The starting design is an antibody Fv modelled against a CDGSH iron-sulfur domain-containing protein from Flavobacterium. All structures and binding effects described here are computed, not measured.

Target sequence: MSKTKLTVTKNGFIKIDGDFEIVDQEGKVYDLQGRTALGLCRCGLSANKPFCDGAHRNGFEHEPTAFDLPPMKAK

Starting design: VH: QITLKESGPTLVKPTQTLTLTCTVSGFSLTNYQVHWIRQPPGKALEWLGVIFSDDRKNYNAAFMSRLTITKDNSKNQVVLTMNNMDPVDTATYYCARADPFVFSDDYWGQGTLVTVSS VL: DIQMTQSPSSLSASVGDRVTITCKASQDVSIEFAWYQQKPGKAPKLLIYDVYYRHTGVPDRFSGSGYGTDFTFTISSLQPEDIATYFCQQDFSGTLTFGQGTKLEIK

A model of the two together, with the target as the first chain:
Amino acid sequence: MSKTKLTVTKNGFIKIDGDFEIVDQEGKVYDLQGRTALGLCRCGLSANKPFCDGAHRNGFEHEPTAFDLPPMKAK
Amino acid sequence: QITLKESGPTLVKPTQTLTLTCTVSGFSLTNYQVHWIRQPPGKALEWLGVIFSDDRKNYNAAFMSRLTITKDNSKNQVVLTMNNMDPVDTATYYCARADPFVFSDDYWGQGTLVTVSS
Amino acid sequence: DIQMTQSPSSLSASVGDRVTITCKASQDVSIEFAWYQQKPGKAPKLLIYDVYYRHTGVPDRFSGSGYGTDFTFTISSLQPEDIATYFCQQDFSGTLTFGQGTKLEIK
């Protein structure tokens, strides 16, 4: 499977699954230790940012439902 | 090698305070969560609480009035303190590591049976 | 607290059989759900996390499926070493809860 899937979970993380790299703002690669699936923080409270550590379970609430983004501006 | 080992008294009298120490090896407490879970003989597992890498804690509401979890990162130790023990608290007590990416308890200690009786 | 109810409570099967265990959550737990194996006198062992993912070293005969409230654990071809109690767990809420367990025996 060539396409990496990101799943936004109820009250929780973004599950990223597939073939990917995660880099910091200077381009240095996080060593994922061979993982091909993991959770990214949405709640902002993880002590292990950008990765989820379960902090969302302590009061973060969101019911994600997919929607269409606004059209890109033509010019 | 990742290991966790529970240590402490195996016999406690009613009303006494239980203190159990989880000694960990092969990972850092600054990067991983540690949970305490118990299992009464022949019964289901009961989650007691967690200490996060940054020392935040979350306790099962049923136990929170008498439960404290602390840690010492430099000693690789997580400590469970449970006040006012009762015979119904007789159980095997486990400490377990939660992988930051799995969020489930991927490595468990062998457990220690704590008997509460007069 | 989120109640986790397993079916069946116990089960006997022959080597080579397909075994299915179900777990029902009292409320939506999304994909924050795991399966464990526990042999007598031993600590539990994580088999499957986030519904579908096998933990390191877990044979591919073990699988999971489901979403929300209804979850299924399958052993595709039962082996003698699979005698154990199996239980589910949700980690969606701040209070983790476990199913009561399903005791699996070989006929």

Numbering is sequential along each chain, and binder residues are marked VH or VL. VH sits mainly on target loops, placing VH F101 and VH F103 around target F51 and C52, flanked by salt bridges from VH D99 to target R35 and VH R56 to target D53. VL covers the strand residues F13, K15 and D17 of the target and reaches its helical R57. Each variant is built on the best design so far, called the current lead.

## Variant 1: VH F101M + VL F92T

VH F101 rests against target R35, L38 and F51, and VL F92 against target K10 and N11. The variant's affinity is estimated to be lower than that of the starting design. No reliable pose emerges, and losing either aromatic ring could be responsible.

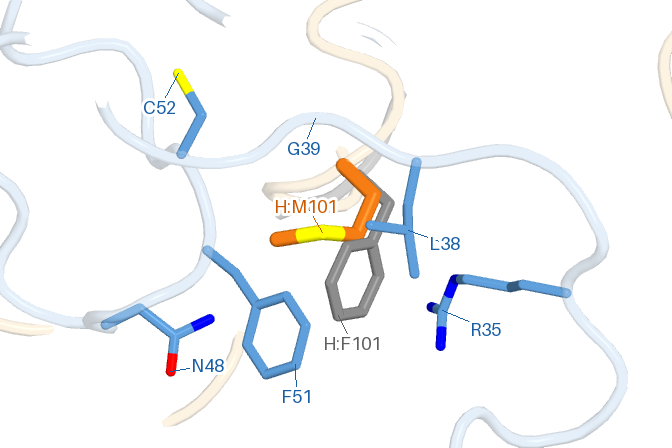
VH F101M is shown with the old side chain in gray, the new one in orange and target residues, including R35, L38 and F51, in blue. Throughout, dashed lines are the polar contacts of just the one model drawn; only those that persist from model to model count as bonds in the text.

## Variant 2: VH P100I

VH P100 only grazes target N48, C52 and D53. The variant is predicted to bind about as strongly as the starting design and is not kept. Isoleucine packs against target N48 and D53, apparently with little net benefit.

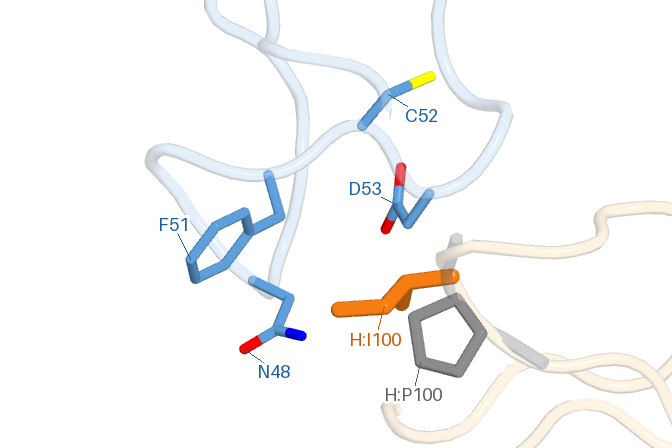
VH P100I is shown with target N48, F51, C52 and D53.

## Variant 3: VH D55G + VL Y53R

VH D55 has no persistent target contact, while VL Y53 lies across target K15, D17 and A37 and hydrogen-bonds to that aspartate. This variant of the current lead is a weaker predicted binder. Its pose is uncertain, but the tyrosine had more contact to lose and is the likelier cause.

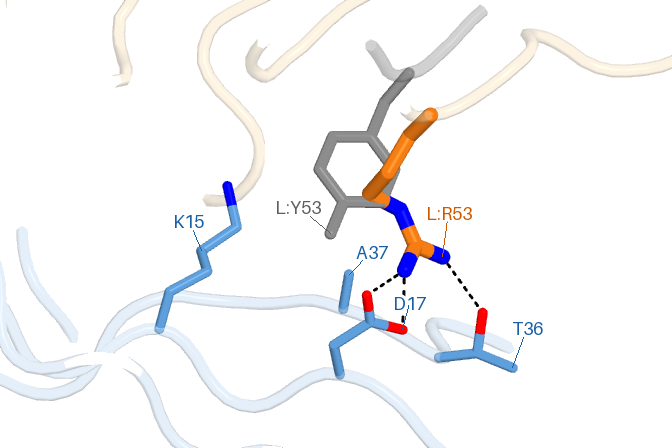
VL Y53R is shown with target K15, D17, T36 and A37.

## Variant 4: VL F92T

This swap alone removes the ring lying on target K10 and N11. Benchmarked against the current lead, the variant ranks lower for predicted binding. There is no dependable pose, though threonine is plausibly too small to cover this loop. The swap may also account for the outcome of variant 1.

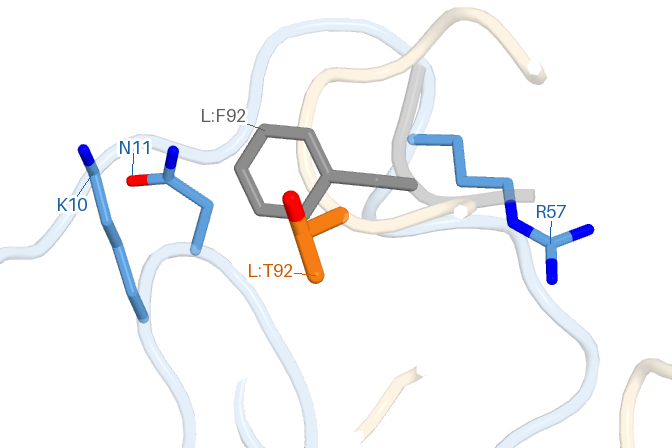
VL F92T is shown with target K10, N11 and R57.

## Variant 5: VL D91L

VL D91 holds target R57 through a salt bridge, packing and a backbone hydrogen bond. With this swap, the Fv is expected to bind better, and the variant becomes the current lead. Leucine gives up the salt bridge but keeps the other interactions, while VH F52 gains contact with target A55 and VH N58 with target N58. Because VL E32 already pairs with target R57, nonpolar packing may be worth more here than another charge.

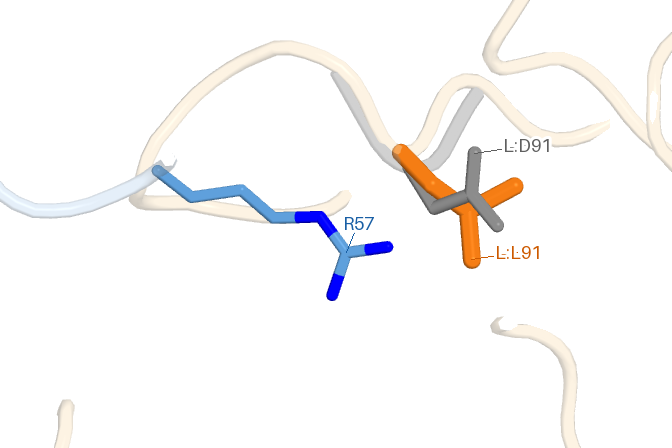
VL D91L is shown with target R57.

## Variant 6: VH F52R + VL Y53R

VH F52 sits on target G54 and A55, and VL Y53 on target K15, D17 and A37. The variant's affinity is estimated to be below that of the current lead. VH R52 only skims the surface, and VL R53 trades the tyrosine's packing for a salt bridge to target D17. The new charge pair seemingly cannot make up for the lost rings.

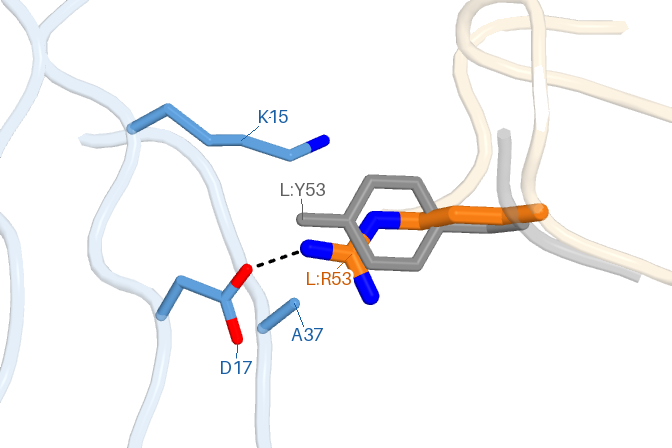
VL Y53R is shown with target K15, D17 and A37.

## Variant 7: VH Q33R + VH F103L

VH Q33 hydrogen-bonds to the backbone of target D53, and VH F103 touches target F13 and C52. The variant is predicted to bind about as strongly as the current lead, which stays. VH R33 keeps the hydrogen bond but nears the like charge of target R57. VH L103 retains the packing, adds target D53 and makes a backbone hydrogen bond to target R57, so gains and costs may cancel.

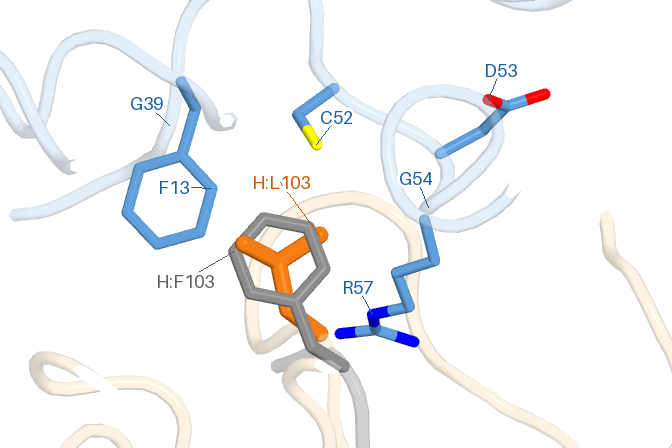
VH F103L is shown with target F13, C52, D53 and R57.

## Variant 8: VH F103I + VL D50S

VH F103 contacts target F13 and C52, while VL D50 forms a salt bridge with target K15. The pair yields a weaker predicted binder than the current lead. VH I103 makes no lasting contact, and VL S50 hardly reaches target K15. Either loss could explain the decline.

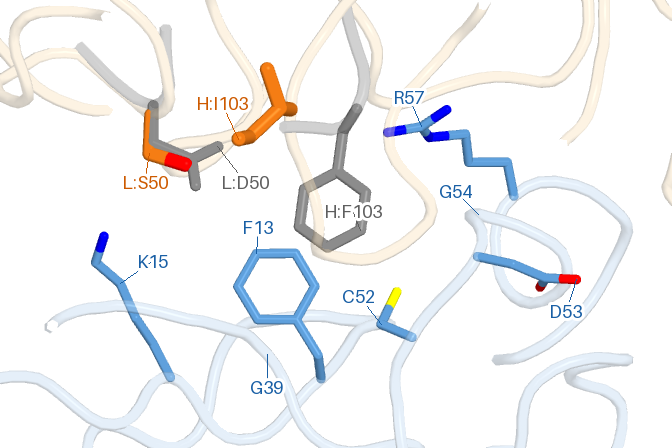
VH F103I + VL D50S is shown with target F13, K15 and C52.

## Variant 9: VL F92W + VL G94A

VL F92 covers target K10 and N11, and VL G94 brushes target R57. Against the current lead, the variant ranks far lower for predicted binding. It cannot be placed with confidence. Added bulk may disturb the fit of CDR-L3, but the swaps' effects cannot be separated.

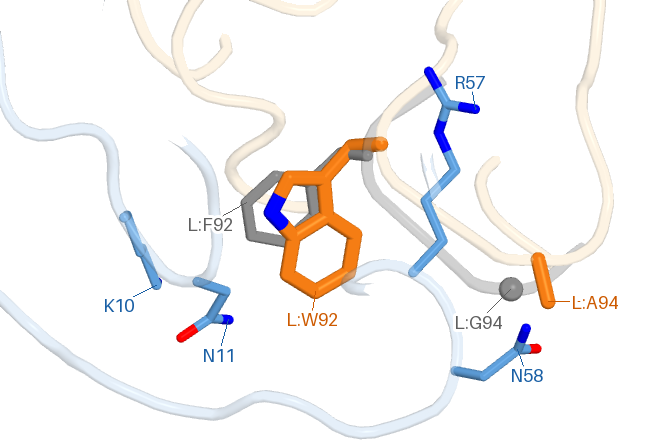
VL F92W + VL G94A is shown with target K10, N11, R57 and N58.

## Variant 10: VL L91W

VL L91 lies against target R57 and makes a backbone hydrogen bond to it. With tryptophan here, the Fv is expected to bind far worse. No reliable pose results, and a site that accepts aspartate and leucine may lack room for an indole ring.

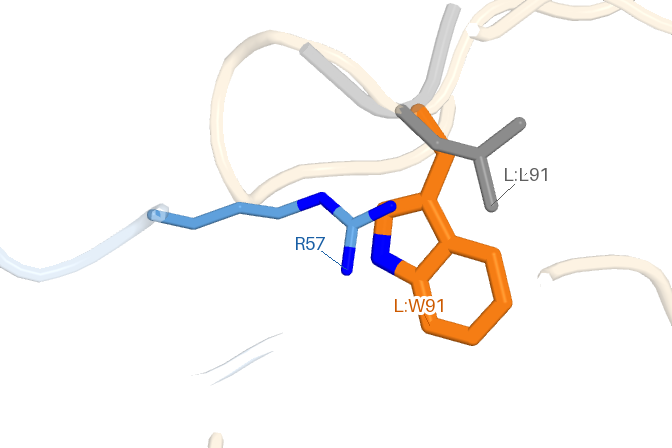
VL L91W is shown with target R57.

## Variant 11: VH P100I + VH F101P

In the current lead, VH P100 touches target D53, and VH F101 touches target R35 and F51. The variant's affinity is estimated to be higher, and both swaps are carried forward. VH I100 packs against target N48 and makes a backbone hydrogen bond to target R35, while VH P101 meets target R35, L38 and F51. Since VH P100I alone was neutral in the starting design, shifting the rigid proline along by one position may shape CDR-H3 more suitably.

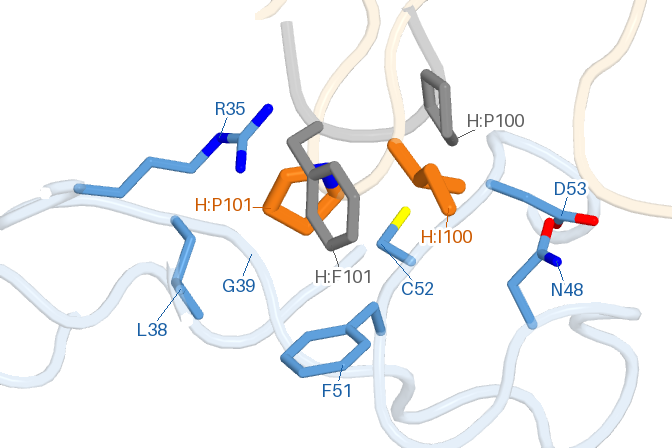
VH P100I + VH F101P is shown with target R35, L38, N48, F51 and D53.

## Variant 12: VH F103L

VH F103 now contacts target C52, D53, G54 and R57. The variant is predicted to bind about as strongly as the current lead and is not kept. Leucine covers target F13, C52, D53 and G54, suggesting that this position does not need an aromatic ring.

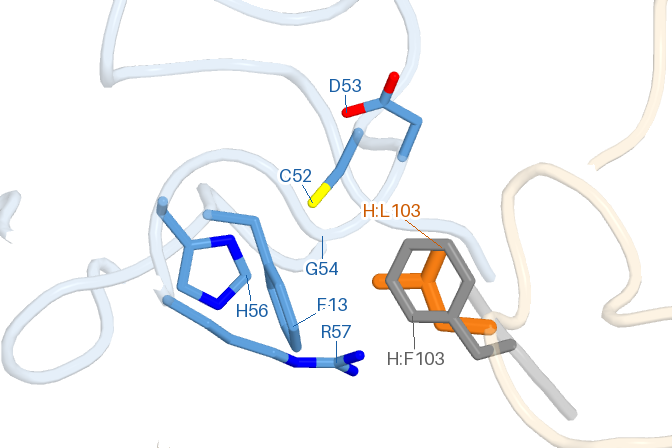
VH F103L is shown with target F13, C52, D53, G54 and R57.

## Variant 13: VH S53D + VL I31L

VH S53 lightly touches target A47 and N48, and VL I31 rests on target T9 and F13. This variant of the current lead is a weaker binder in the prediction. VH D53 hydrogen-bonds to target N48 but sits near the negative charge of target D53, while VL L31 loses target F13. Repulsion, poorer packing or both may outweigh the new bond.

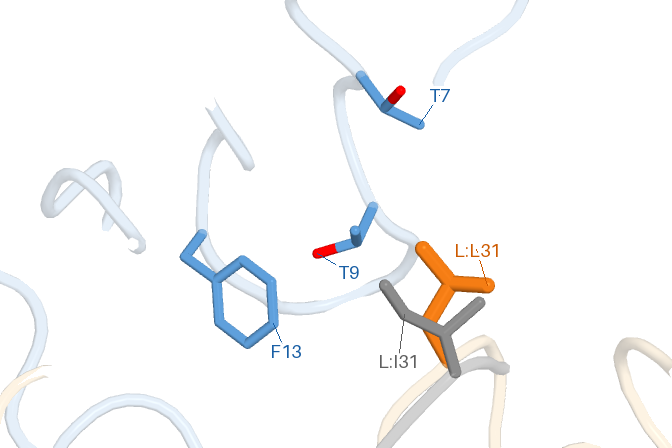
VL I31L is shown with target T7, T9 and F13.

## Variant 14: VH D54V + VL E32W

VH D54 touches target A47. VL E32 packs against target F13 and H56, hydrogen-bonds to that histidine and forms a salt bridge with target R57. Benchmarked against the current lead, the variant ranks far lower for computed binding. The pose is unresolved, but replacing the well-connected glutamate with a bulky neutral ring is the more plausible cause.

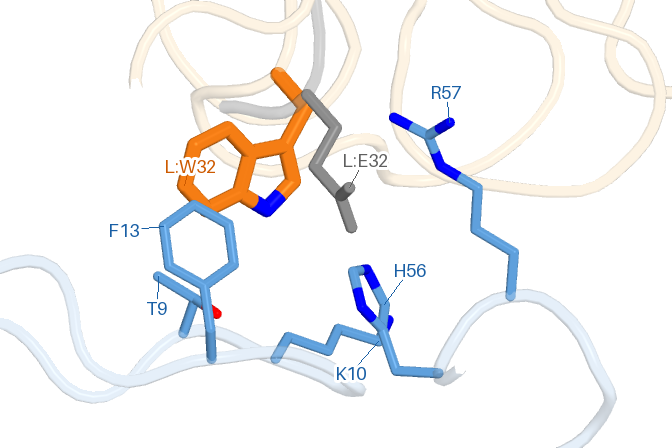
VL E32W is shown with target F13, H56 and R57.

## Variant 15: VH D54T + VH P101L

VH D54 lies on target A47, and VH P101 on target R35, L38 and F51. If both swaps are made, the Fv is expected to bind worse. Threonine preserves the contact with target A47, whereas leucine loses target L38. This points tentatively to the loss of proline, although neither swap is tested alone.

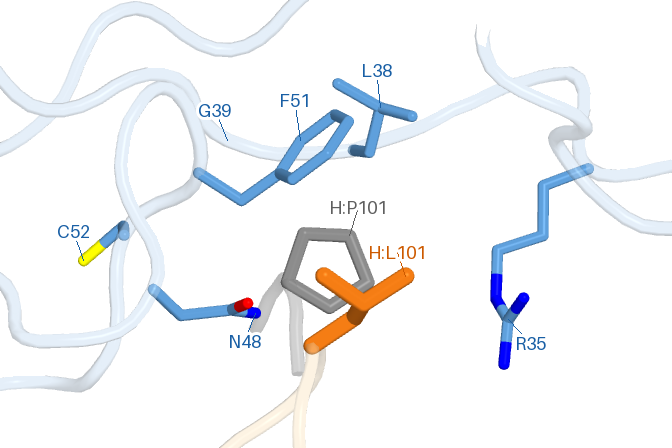
VH P101L is shown with target R35, L38 and F51.

## Variant 16: VL G94K

VL G94 makes only glancing contact with target R57. The variant's affinity is estimated to exceed that of the current lead, which it replaces. Lysine merely brushes target R57 and N58, so the contacts do not explain the gain.

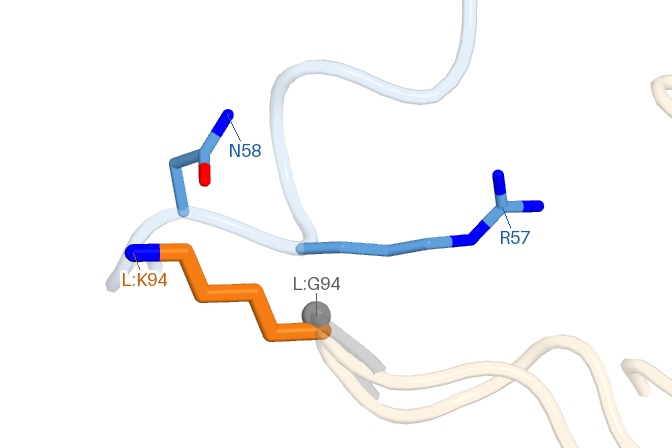
VL G94K is shown with target R57 and N58.

## Variant 17: VH S53T + VH F103N

VH S53 grazes target A47 and N48, while VH F103 lies against target F13, C52 and D53. The variant is predicted to bind more strongly and becomes the current lead. VH T53 hydrogen-bonds to target N48, and VH N103 keeps contact with target C52 and D53. Threonine may supply the bond seen in variant 13 without the charge penalty, but the gain cannot be assigned to either swap.

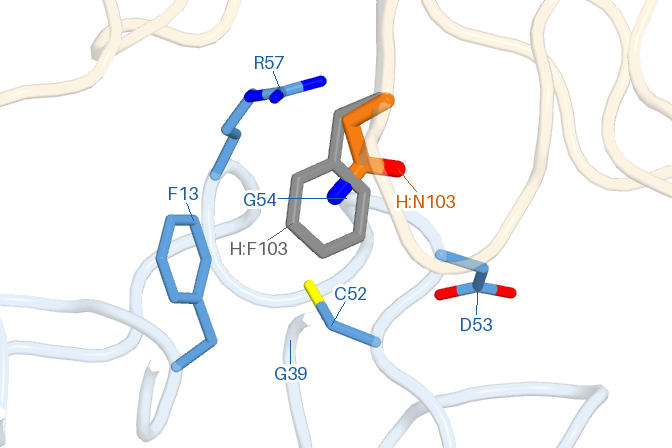
VH F103N is shown with target F13, C52 and D53.

## The final design and the target's preferences

Variant 17 is the best design overall and ranks far above the start for predicted binding, with a confidently modelled interface. It carries VH S53T + P100I + F101P + F103N and VL D91L + G94K.

Final design: VH: QITLKESGPTLVKPTQTLTLTCTVSGFSLTNYQVHWIRQPPGKALEWLGVIFTDDRKNYNAAFMSRLTITKDNSKNQVVLTMNNMDPVDTATYYCARADIPVNSDDYWGQGTLVTVSS VL: DIQMTQSPSSLSASVGDRVTITCKASQDVSIEFAWYQQKPGKAPKLLIYDVYYRHTGVPDRFSGSGYGTDFTFTISSLQPEDIATYFCQQLFSKTLTFGQGTKLEIK

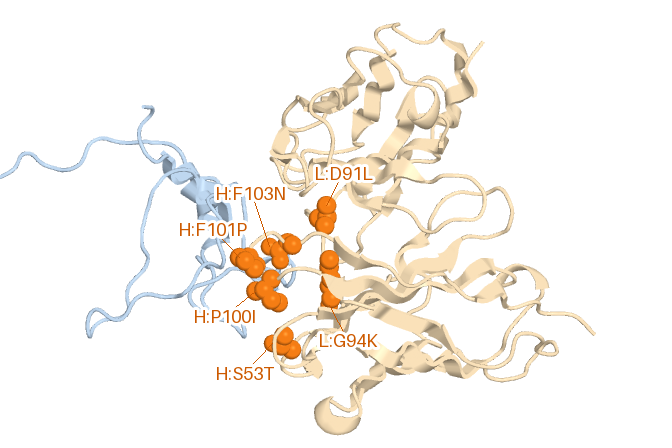
The final complex is shown with the target in pale blue, the binder in pale orange and side chains that differ from the start as orange spheres.

On VL, the predictions favor leucine at position 91 beside target R57, phenylalanine at 92 over target K10 and N11, and, for unclear reasons, lysine at 94. Paired swaps give less direct support for keeping VL I31 on target T9 and F13, VL Y53 across the strand surface, and the acidic VL E32 and VL D50 opposite target R57 and K15, respectively.

On VH, they favor isoleucine followed by proline at 100 and 101, against target N48, R35 and F51, together with phenylalanine at 52 and a small neutral hydrogen-bonding residue at 53. VH position 103 accepts leucine, or asparagine alongside VH T53. The salt bridges from VH R56 and VH D99 persist, although no variant tests them.

The predictions argue against tryptophan at VL 91 and threonine at VL 92. With the caution due to paired swaps, they also disfavor tryptophan at VL 32 or VL 92, arginine in place of the rings at VH 52 and VL 53, and a negative charge at VH 53 next to target D53.